Designing an antibody Fv against an archaeal HicB-like antitoxin

The target is an archaeal HicB-like antitoxin domain-containing protein: MNIEMENQLSCNVSIITEKIDDKLVYLARCEELGISDFGDTIEEALKHLKTSLNLLIKYDSSKAEPLKKMQPLFTTRLFL

The starting Fv, numbered sequentially along each chain, is: VH: QVQLRESGPGLVKPSQTLSLTCTVSGDSNRESFSDLNWIRQRPGRGLEWIGYIIQNGNTIYNPSLRSRIAISLETAKNQLSLRLSSVSAADTAIYYCARDRKKRHSPFLIRFAAFWGQGTLVTVSS VL: DIQMTQSPSSLSASVGDRVTITCRASHNVLFGLNWYQQKPGKAPKLLIYAADTLQSGVPSRFSGSGSRTDFTLTISSLQPEDFAAYYCQQGLTDPTTFGQGTRLEIK

A model of the two together, with the target as the first chain:
Amino acid sequence: MNIEMENQLSCNVSIITEKIDDKLVYLARCEELGISDFGDTIEEALKHLKTSLNLLIKYDSSKAEPLKKMQPLFTTRLFL
Amino acid sequence: QVQLRESGPGLVKPSQTLSLTCTVSGDSNRESFSDLNWIRQRPGRGLEWIGYIIQNGNTIYNPSLRSRIAISLETAKNQLSLRLSSVSAADTAIYYCARDRKKRHSPFLIRFAAFWGQGTLVTVSS
Amino acid sequence: DIQMTQSPSSLSASVGDRVTITCRASHNVLFGLNWYQQKPGKAPKLLIYAADTLQSGVPSRFSGSGSRTDFTLTISSLQPEDFAAYYCQQGLTDPTTFGQGTRLEIK
């Protein structure tokens, strides 16, 4: 379905952690568009980023173009 | 208040590597993801962002310069470094280090350079 | 990359004048636009972030407005210390980009 082609947008997300005053915070960065958001959990950071991306694309559909090539990528930190 | 001070060679010959340092002092602000940036100002061309480094060492570079840039941070000395390789006269500029802040303007996170060093002039000339 | 275009490139005005400088983004940056002042021989200084939020310590005669692609910096009553260069910058997406600057000169 053609709506599914628009709904198959994705981005590669980098998750970065900082510890400030004994509190962990998480930054989620969309690598293709260079837009980021943060949260107190990875889930919250991703939710904020997804909200930002969806709204950005709504206001500027040209931002969807780099996100049309769908190759899943997962990156994480392994703590030793 | 945070204070930033750039230092560097002043004069660099073409094809060499430009190396700069920025000493960060007085920084007691613990805002999340307040990153250190390099920004330059070429004669007649205004301001150009070079890149930033996150506290964990990850770097984000301007794509137009990416192949020639290396930014690093020595946290024990609060010292930011820039190396720009294969310079030409087009790299003659005032180089600034800056610390940014990020603020949510719902739902978006917006970045701005809140604190700037005084800048250091680098001239690329034979 | 998002290109930022300022108008005018230069402007002459008198003390007491109301001054308006505009910035246009090539793509929608929503409210992610910042303004800086730069005096000769000095580093840029943040004036306004997120389109309309005044940085601490900046006089209230400075104000910002606009969203998406069209933004305005206004100085309501020009003072002698306001003769400087002004730059807009989009801070929403990487790479962050600056306008070419507007030089404000005494008439």

All structures and outcomes here are computed predictions, and none comes from an experiment.

The first mutant is VH Asn56Ser + Phe108Ile. In the starting design, Asn56 grazes the target's Ile16 and Arg77, while Phe108, in CDR-H3, rests against Ile35, Ser52 and Leu55. This binder is predicted to far outperform the start and becomes the reference, the design on which further changes are made. Neither new side chain makes firm contact, but VH Phe33 gains packing with target Ile16, and VL Leu30 with Leu55. Smaller side chains may let the Fv settle differently.

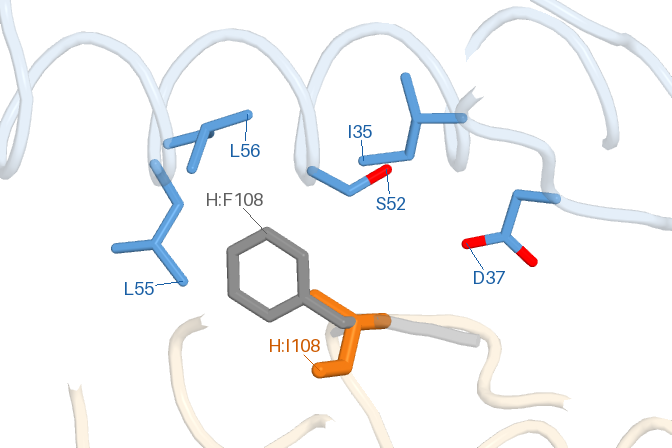
VH Phe108Ile near target Ile35, Ser52 and Leu55, with the old side chain gray, the new one orange and target residues blue. The close-ups each come from a single predicted structure, whose polar contacts are dashed; the text counts only contacts that most of the models share.

Next comes VH Ile60Val + VL Asp94Lys. Ile60 leans on target Arg29, while Asp94 forms a salt bridge with that arginine and a backbone hydrogen bond with Gly34. With these changes, predicted affinity falls sharply, and the reference stands. No reliable complex emerges, though repulsion between lysine and arginine is a plausible cause.

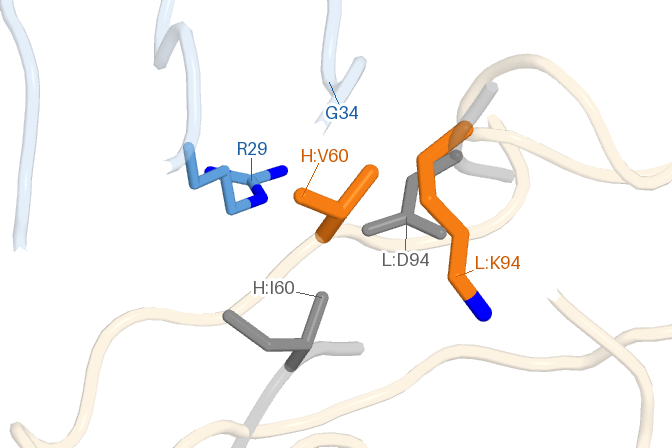
VL Asp94Lys + VH Ile60Val beside target Arg29 and Gly34.

In VH Ile54Tyr + Asn58Tyr + Lys102Leu, the original residues respectively contact target Ile16, skim Arg77, and brush Leu27 and Phe38. The combination is predicted to favor binding and becomes the reference. Tyr54 spreads across target Ile16, Glu18 and Leu27, and Leu102 also meets Leu27. Tyr58 lies against Ser14, Ile16 and Arg29 and hydrogen-bonds to Arg29 and Glu31. Tyrosine probably suits these strands because its ring covers nonpolar surface while its hydroxyl can reach polar neighbors.

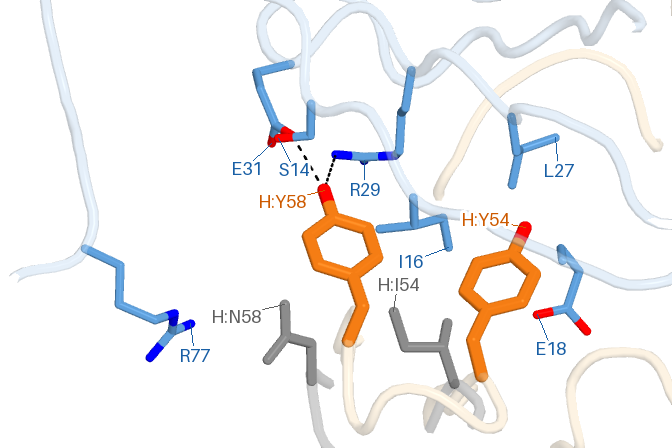
VH Asn58Tyr + Ile54Tyr among target Ser14, Ile16, Glu18, Leu27, Arg29 and Glu31.

VH Arg30Tyr + VH Tyr54Arg + VL Leu30Pro replaces an arginine with no stable contact, the tyrosine over target Ile16 and Leu27, and a leucine against Leu55 and Tyr59. This mutant is predicted to bind far more weakly than the reference and is discarded. Its placement is uncertain, but disrupting nonpolar packing at separate sites could explain the loss.

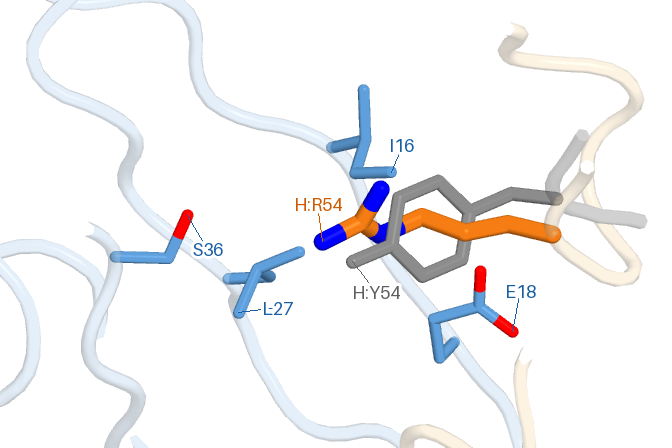
VH Tyr54Arg near target Ile16, Glu18 and Leu27.

VH Tyr54His + Tyr58Val alters both CDR-H2 tyrosines flanking target Ile16. Computed affinity drops, so the tyrosines stay. His54 keeps Ile16 and hydrogen-bonds to Glu18 but loses Leu27, and Val58 has no lasting contact. The smaller residues apparently cover too little of the strands.

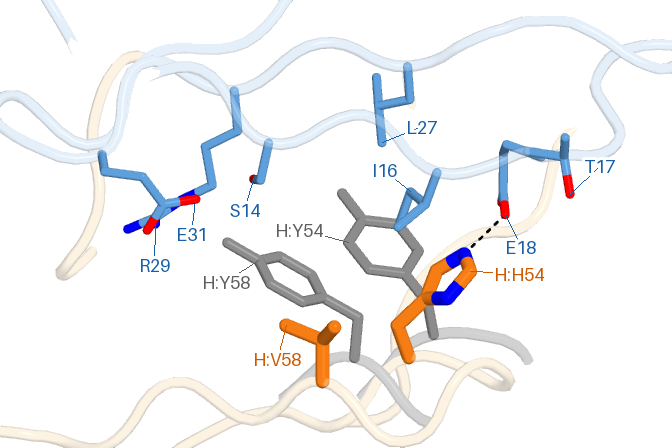
VH Tyr54His + Tyr58Val with target Ile16, Glu18, Leu27, Arg29 and Glu31.

In VH Ile108Lys + VL Asp94Glu, the isoleucine only skims target Asp37, Ser52 and Leu55, and the aspartate holds Arg29 and Gly34. The pair is predicted to strongly disfavor binding and is rejected. Glu94 preserves the aspartate's contacts and Lys108 meets Ser52, but VH Tyr58 loses Ser14, Arg29 and Glu31. The longer acid may shift the Fv, or lysine may be costly near the nonpolar face of the target's helix.

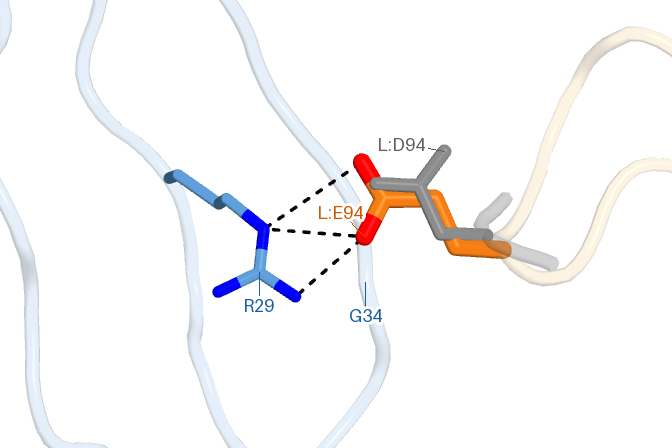
VL Asp94Glu beside target Arg29 and Gly34.

VH Phe33Pro + Gln55Asn changes residues that only graze target Glu18. This binder is expected to outperform the reference and replaces it. Pro33 nestles against target Ile20, Leu27 and Phe38, and Asn55 makes a backbone hydrogen bond with Glu18. VH Tyr58 trades its hydrogen bond to Arg29 for one to Ser14. The compact proline seems to fit a hydrophobic patch that phenylalanine was not using.

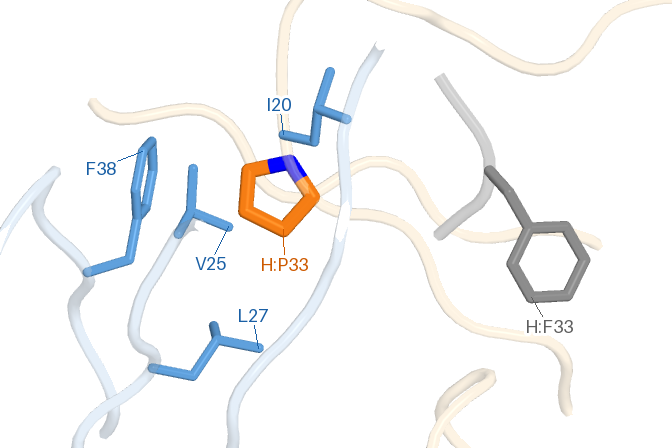
VH Phe33Pro near target Ile20, Leu27 and Phe38, with the old binder overlaid on the new pose.

In VH Asn29Ser + Glu31Gly, the asparagine has no regular partner and the glutamate brushes target Ile20. Predicted affinity holds about steady, and the reference is kept. Ser29 skims Ile20 and Asp21, and Gly31 makes a backbone hydrogen bond with Asp21. These peripheral side chains probably matter little.

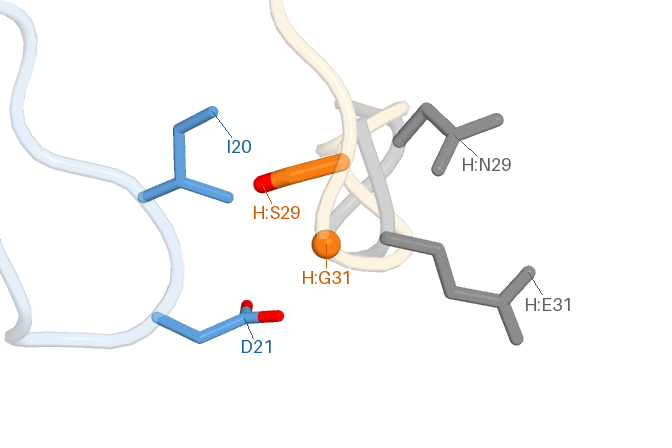
VH Glu31Gly + Asn29Ser beside target Ile20 and Asp21.

VH Arg30Val + VL Asp94Asn neutralizes Arg30, now paired with target Asp21, and Asp94, paired with Arg29. The changes are predicted to weaken binding greatly and are dropped. Val30 only grazes the target, and Asn94 retains just the backbone bond to Gly34. Since asparagine is close to aspartate in shape, the lost salt bridges are a likely cause, though their shares cannot be separated.

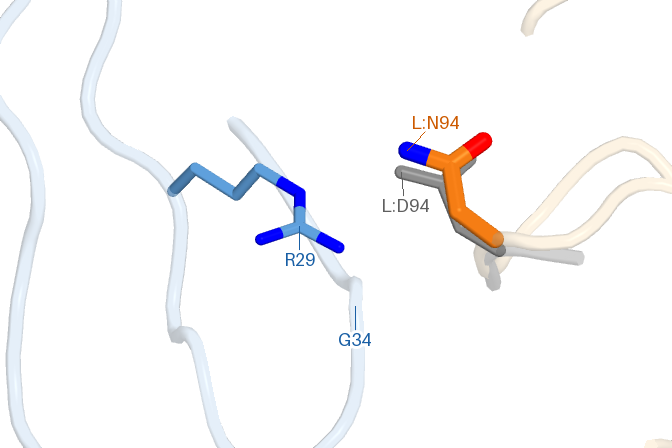
VL Asp94Asn with target Arg29 and Gly34.

VH Ser32Val + Tyr54Pro + Tyr58Phe replaces a serine skimming target Ile20, along with the tyrosines that reach Leu27 and Glu31, respectively. The mutant falls far short of the reference in predicted binding and is set aside. Val32 and Phe58 make no stable contact, Pro54 keeps only Ile16, and VH Pro33 leaves its patch. The missing hydroxyl at 58 may matter, but proline at 54 could also distort the loop.

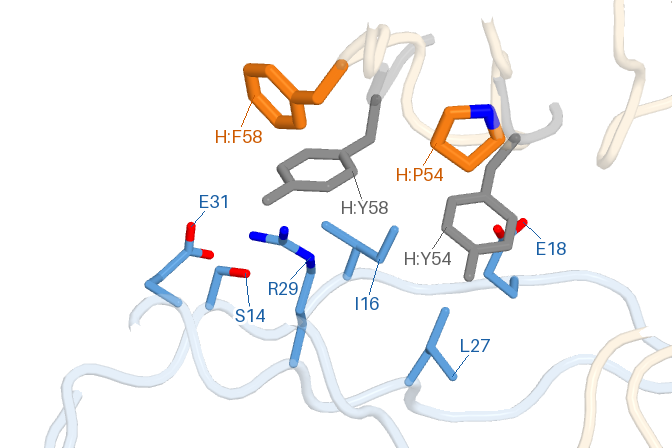
VH Tyr58Phe + Tyr54Pro near target Ser14, Ile16, Leu27 and Glu31.

In VH Pro33Tyr + VH Tyr54Phe + VL Thr93Ile, the proline occupies the patch around target Phe38, the tyrosine covers Ile16, Glu18 and Leu27, and the threonine brushes Leu33, Gly34 and Ile35. Modelled affinity declines, leaving the reference unchanged. Phe54 retains the tyrosine's packing and Ile93 reaches Leu56, but Tyr33 merely grazes Lys19. The vacated patch is the likeliest explanation, since neither aromatic residue tried at 33 fills it as proline does.

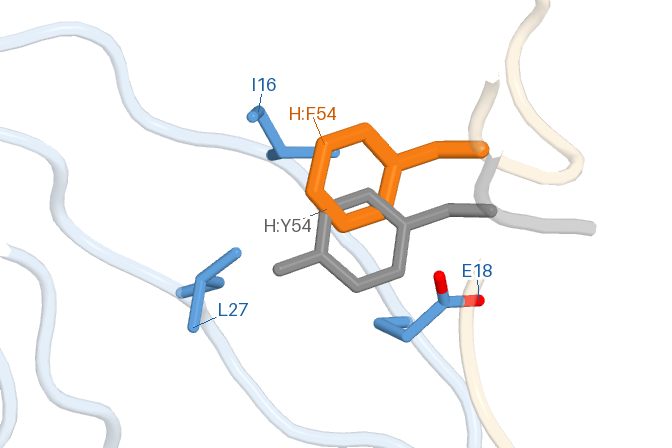
VH Tyr54Phe against target Ile16, Glu18 and Leu27.

VH Tyr54Lys + Leu109Tyr changes the same tyrosine and a leucine lying along target Ser36, Asp37 and Phe38. The pair is predicted to strongly disfavor binding and is not kept. Tyr109 adds Leu27 to the leucine's contacts, but Lys54 holds only Ile16, and VH Asn55 and Ser56 lose their backbone bonds with Glu18. Lysine seems a poor substitute for a broad ring, even near an acid.

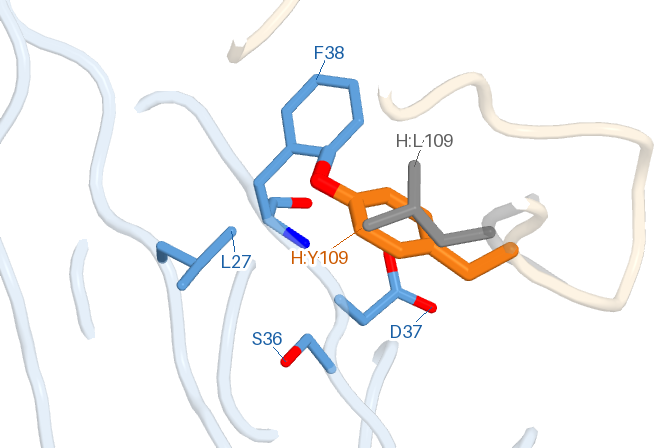
VH Leu109Tyr with target Leu27, Ser36, Asp37 and Phe38.

In VH Tyr52Lys + Ser56Tyr, the tyrosine skims target Arg29, while the serine now hydrogen-bonds to Glu18. This binder is predicted to be much weaker than the reference, which stays. Lys52 finds no partner, Tyr56 rests on Thr17, and VH Tyr54 and Asn55 lose contacts with Glu18. A bulky residue at 56 may push the loop off the strand.

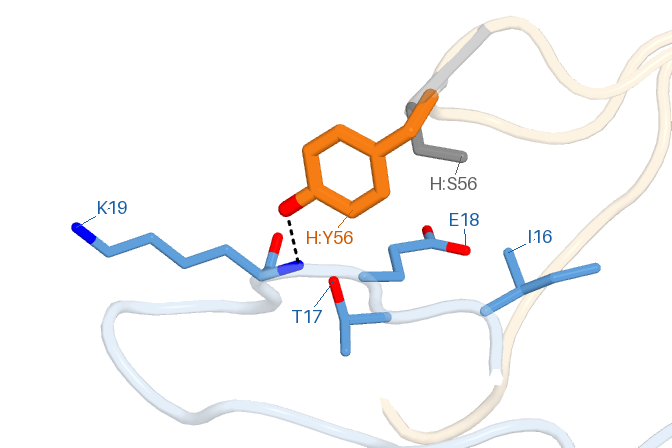
VH Ser56Tyr beside target Ile16, Thr17, Glu18 and Lys19.

VH Tyr52Lys + Asn55Asp + Leu109Ile combines that lysine with changes to the asparagine bonded to target Glu18 and the leucine along Ser36 to Phe38. Computed affinity falls steeply, and the mutant is rejected. Ile109 keeps the leucine's contacts, but Asp55 brings a negative charge close to Glu18, probably repelling it. Lys52, again unpartnered, may also contribute.

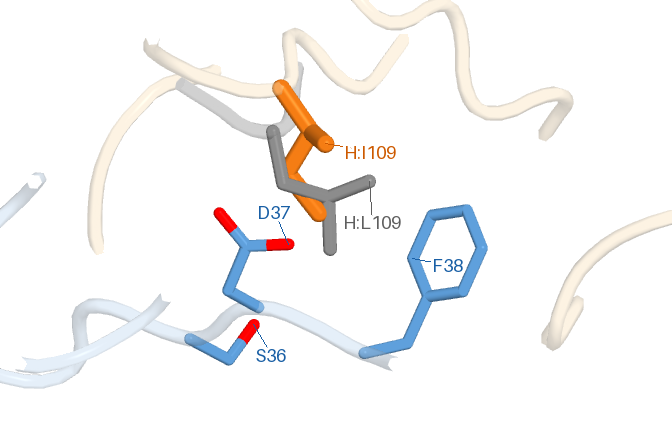
VH Leu109Ile along target Ser36, Asp37 and Phe38.

VH Tyr58Ile + VL Asp94Ser replaces the tyrosine bonded to target Ser14 and Glu31 and the aspartate paired with Arg29. The changes are predicted to impair binding severely and are discarded. Ile58 keeps only Ile16, while Ser94 still hydrogen-bonds to Arg29 and Gly34 but carries no charge. Both losses of polar contact could contribute.

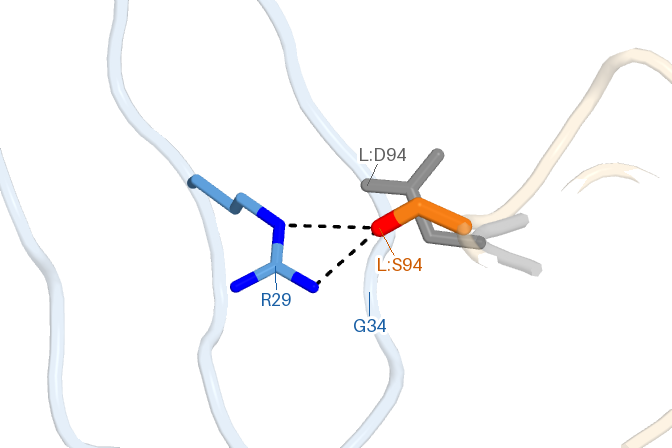
VL Asp94Ser beside target Arg29 and Gly34.

The best design carries VH Phe33Pro + Ile54Tyr + Gln55Asn + Asn56Ser + Asn58Tyr + Lys102Leu + Phe108Ile and is predicted to bind far better than the start: VH: QVQLRESGPGLVKPSQTLSLTCTVSGDSNRESPSDLNWIRQRPGRGLEWIGYIYNSGYTIYNPSLRSRIAISLETAKNQLSLRLSSVSAADTAIYYCARDRLKRHSPILIRFAAFWGQGTLVTVSS VL: DIQMTQSPSSLSASVGDRVTITCRASHNVLFGLNWYQQKPGKAPKLLIYAADTLQSGVPSRFSGSGSRTDFTLTISSLQPEDFAAYYCQQGLTDPTTFGQGTRLEIK

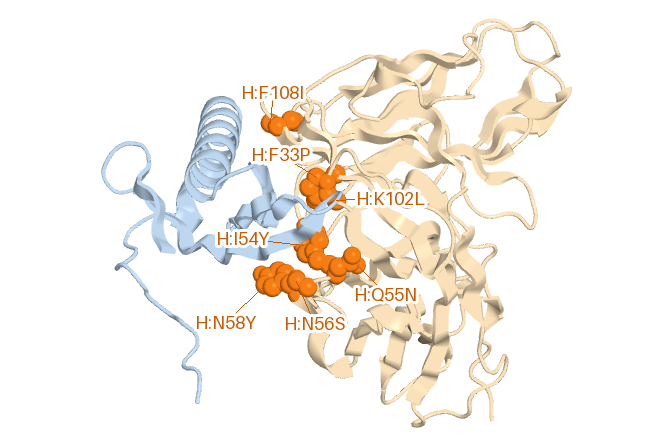
The final complex, with the target pale blue, the binder pale orange and the changed side chains as orange spheres.

The predictions favor a binder that covers the target's nonpolar strand surface and matches the charges around it, although no change was tested alone. They favor compact proline at VH 33 for target Ile20, Leu27 and Phe38, an aromatic ring at VH 54 over Ile16 and Leu27, and tyrosine at VH 58 for Ser14 and Glu31. Small, neutral polar residues at VH 55 and 56 suit Glu18.

Salt bridges join VL Asp94 to target Arg29, VH Arg30 to Asp21, and VH Arg104 to Asp37. VH Leu109 lies along Ser36 to Phe38, while VH Pro107, VH Ile108 and VL Leu30 meet the helix from Ser52 to Tyr59. The predictions argue against bulk at VH 33 or 56, an acid at VH 55, basic residues at VH 52, 54 or 108, and replacing VL Asp94, even with glutamate.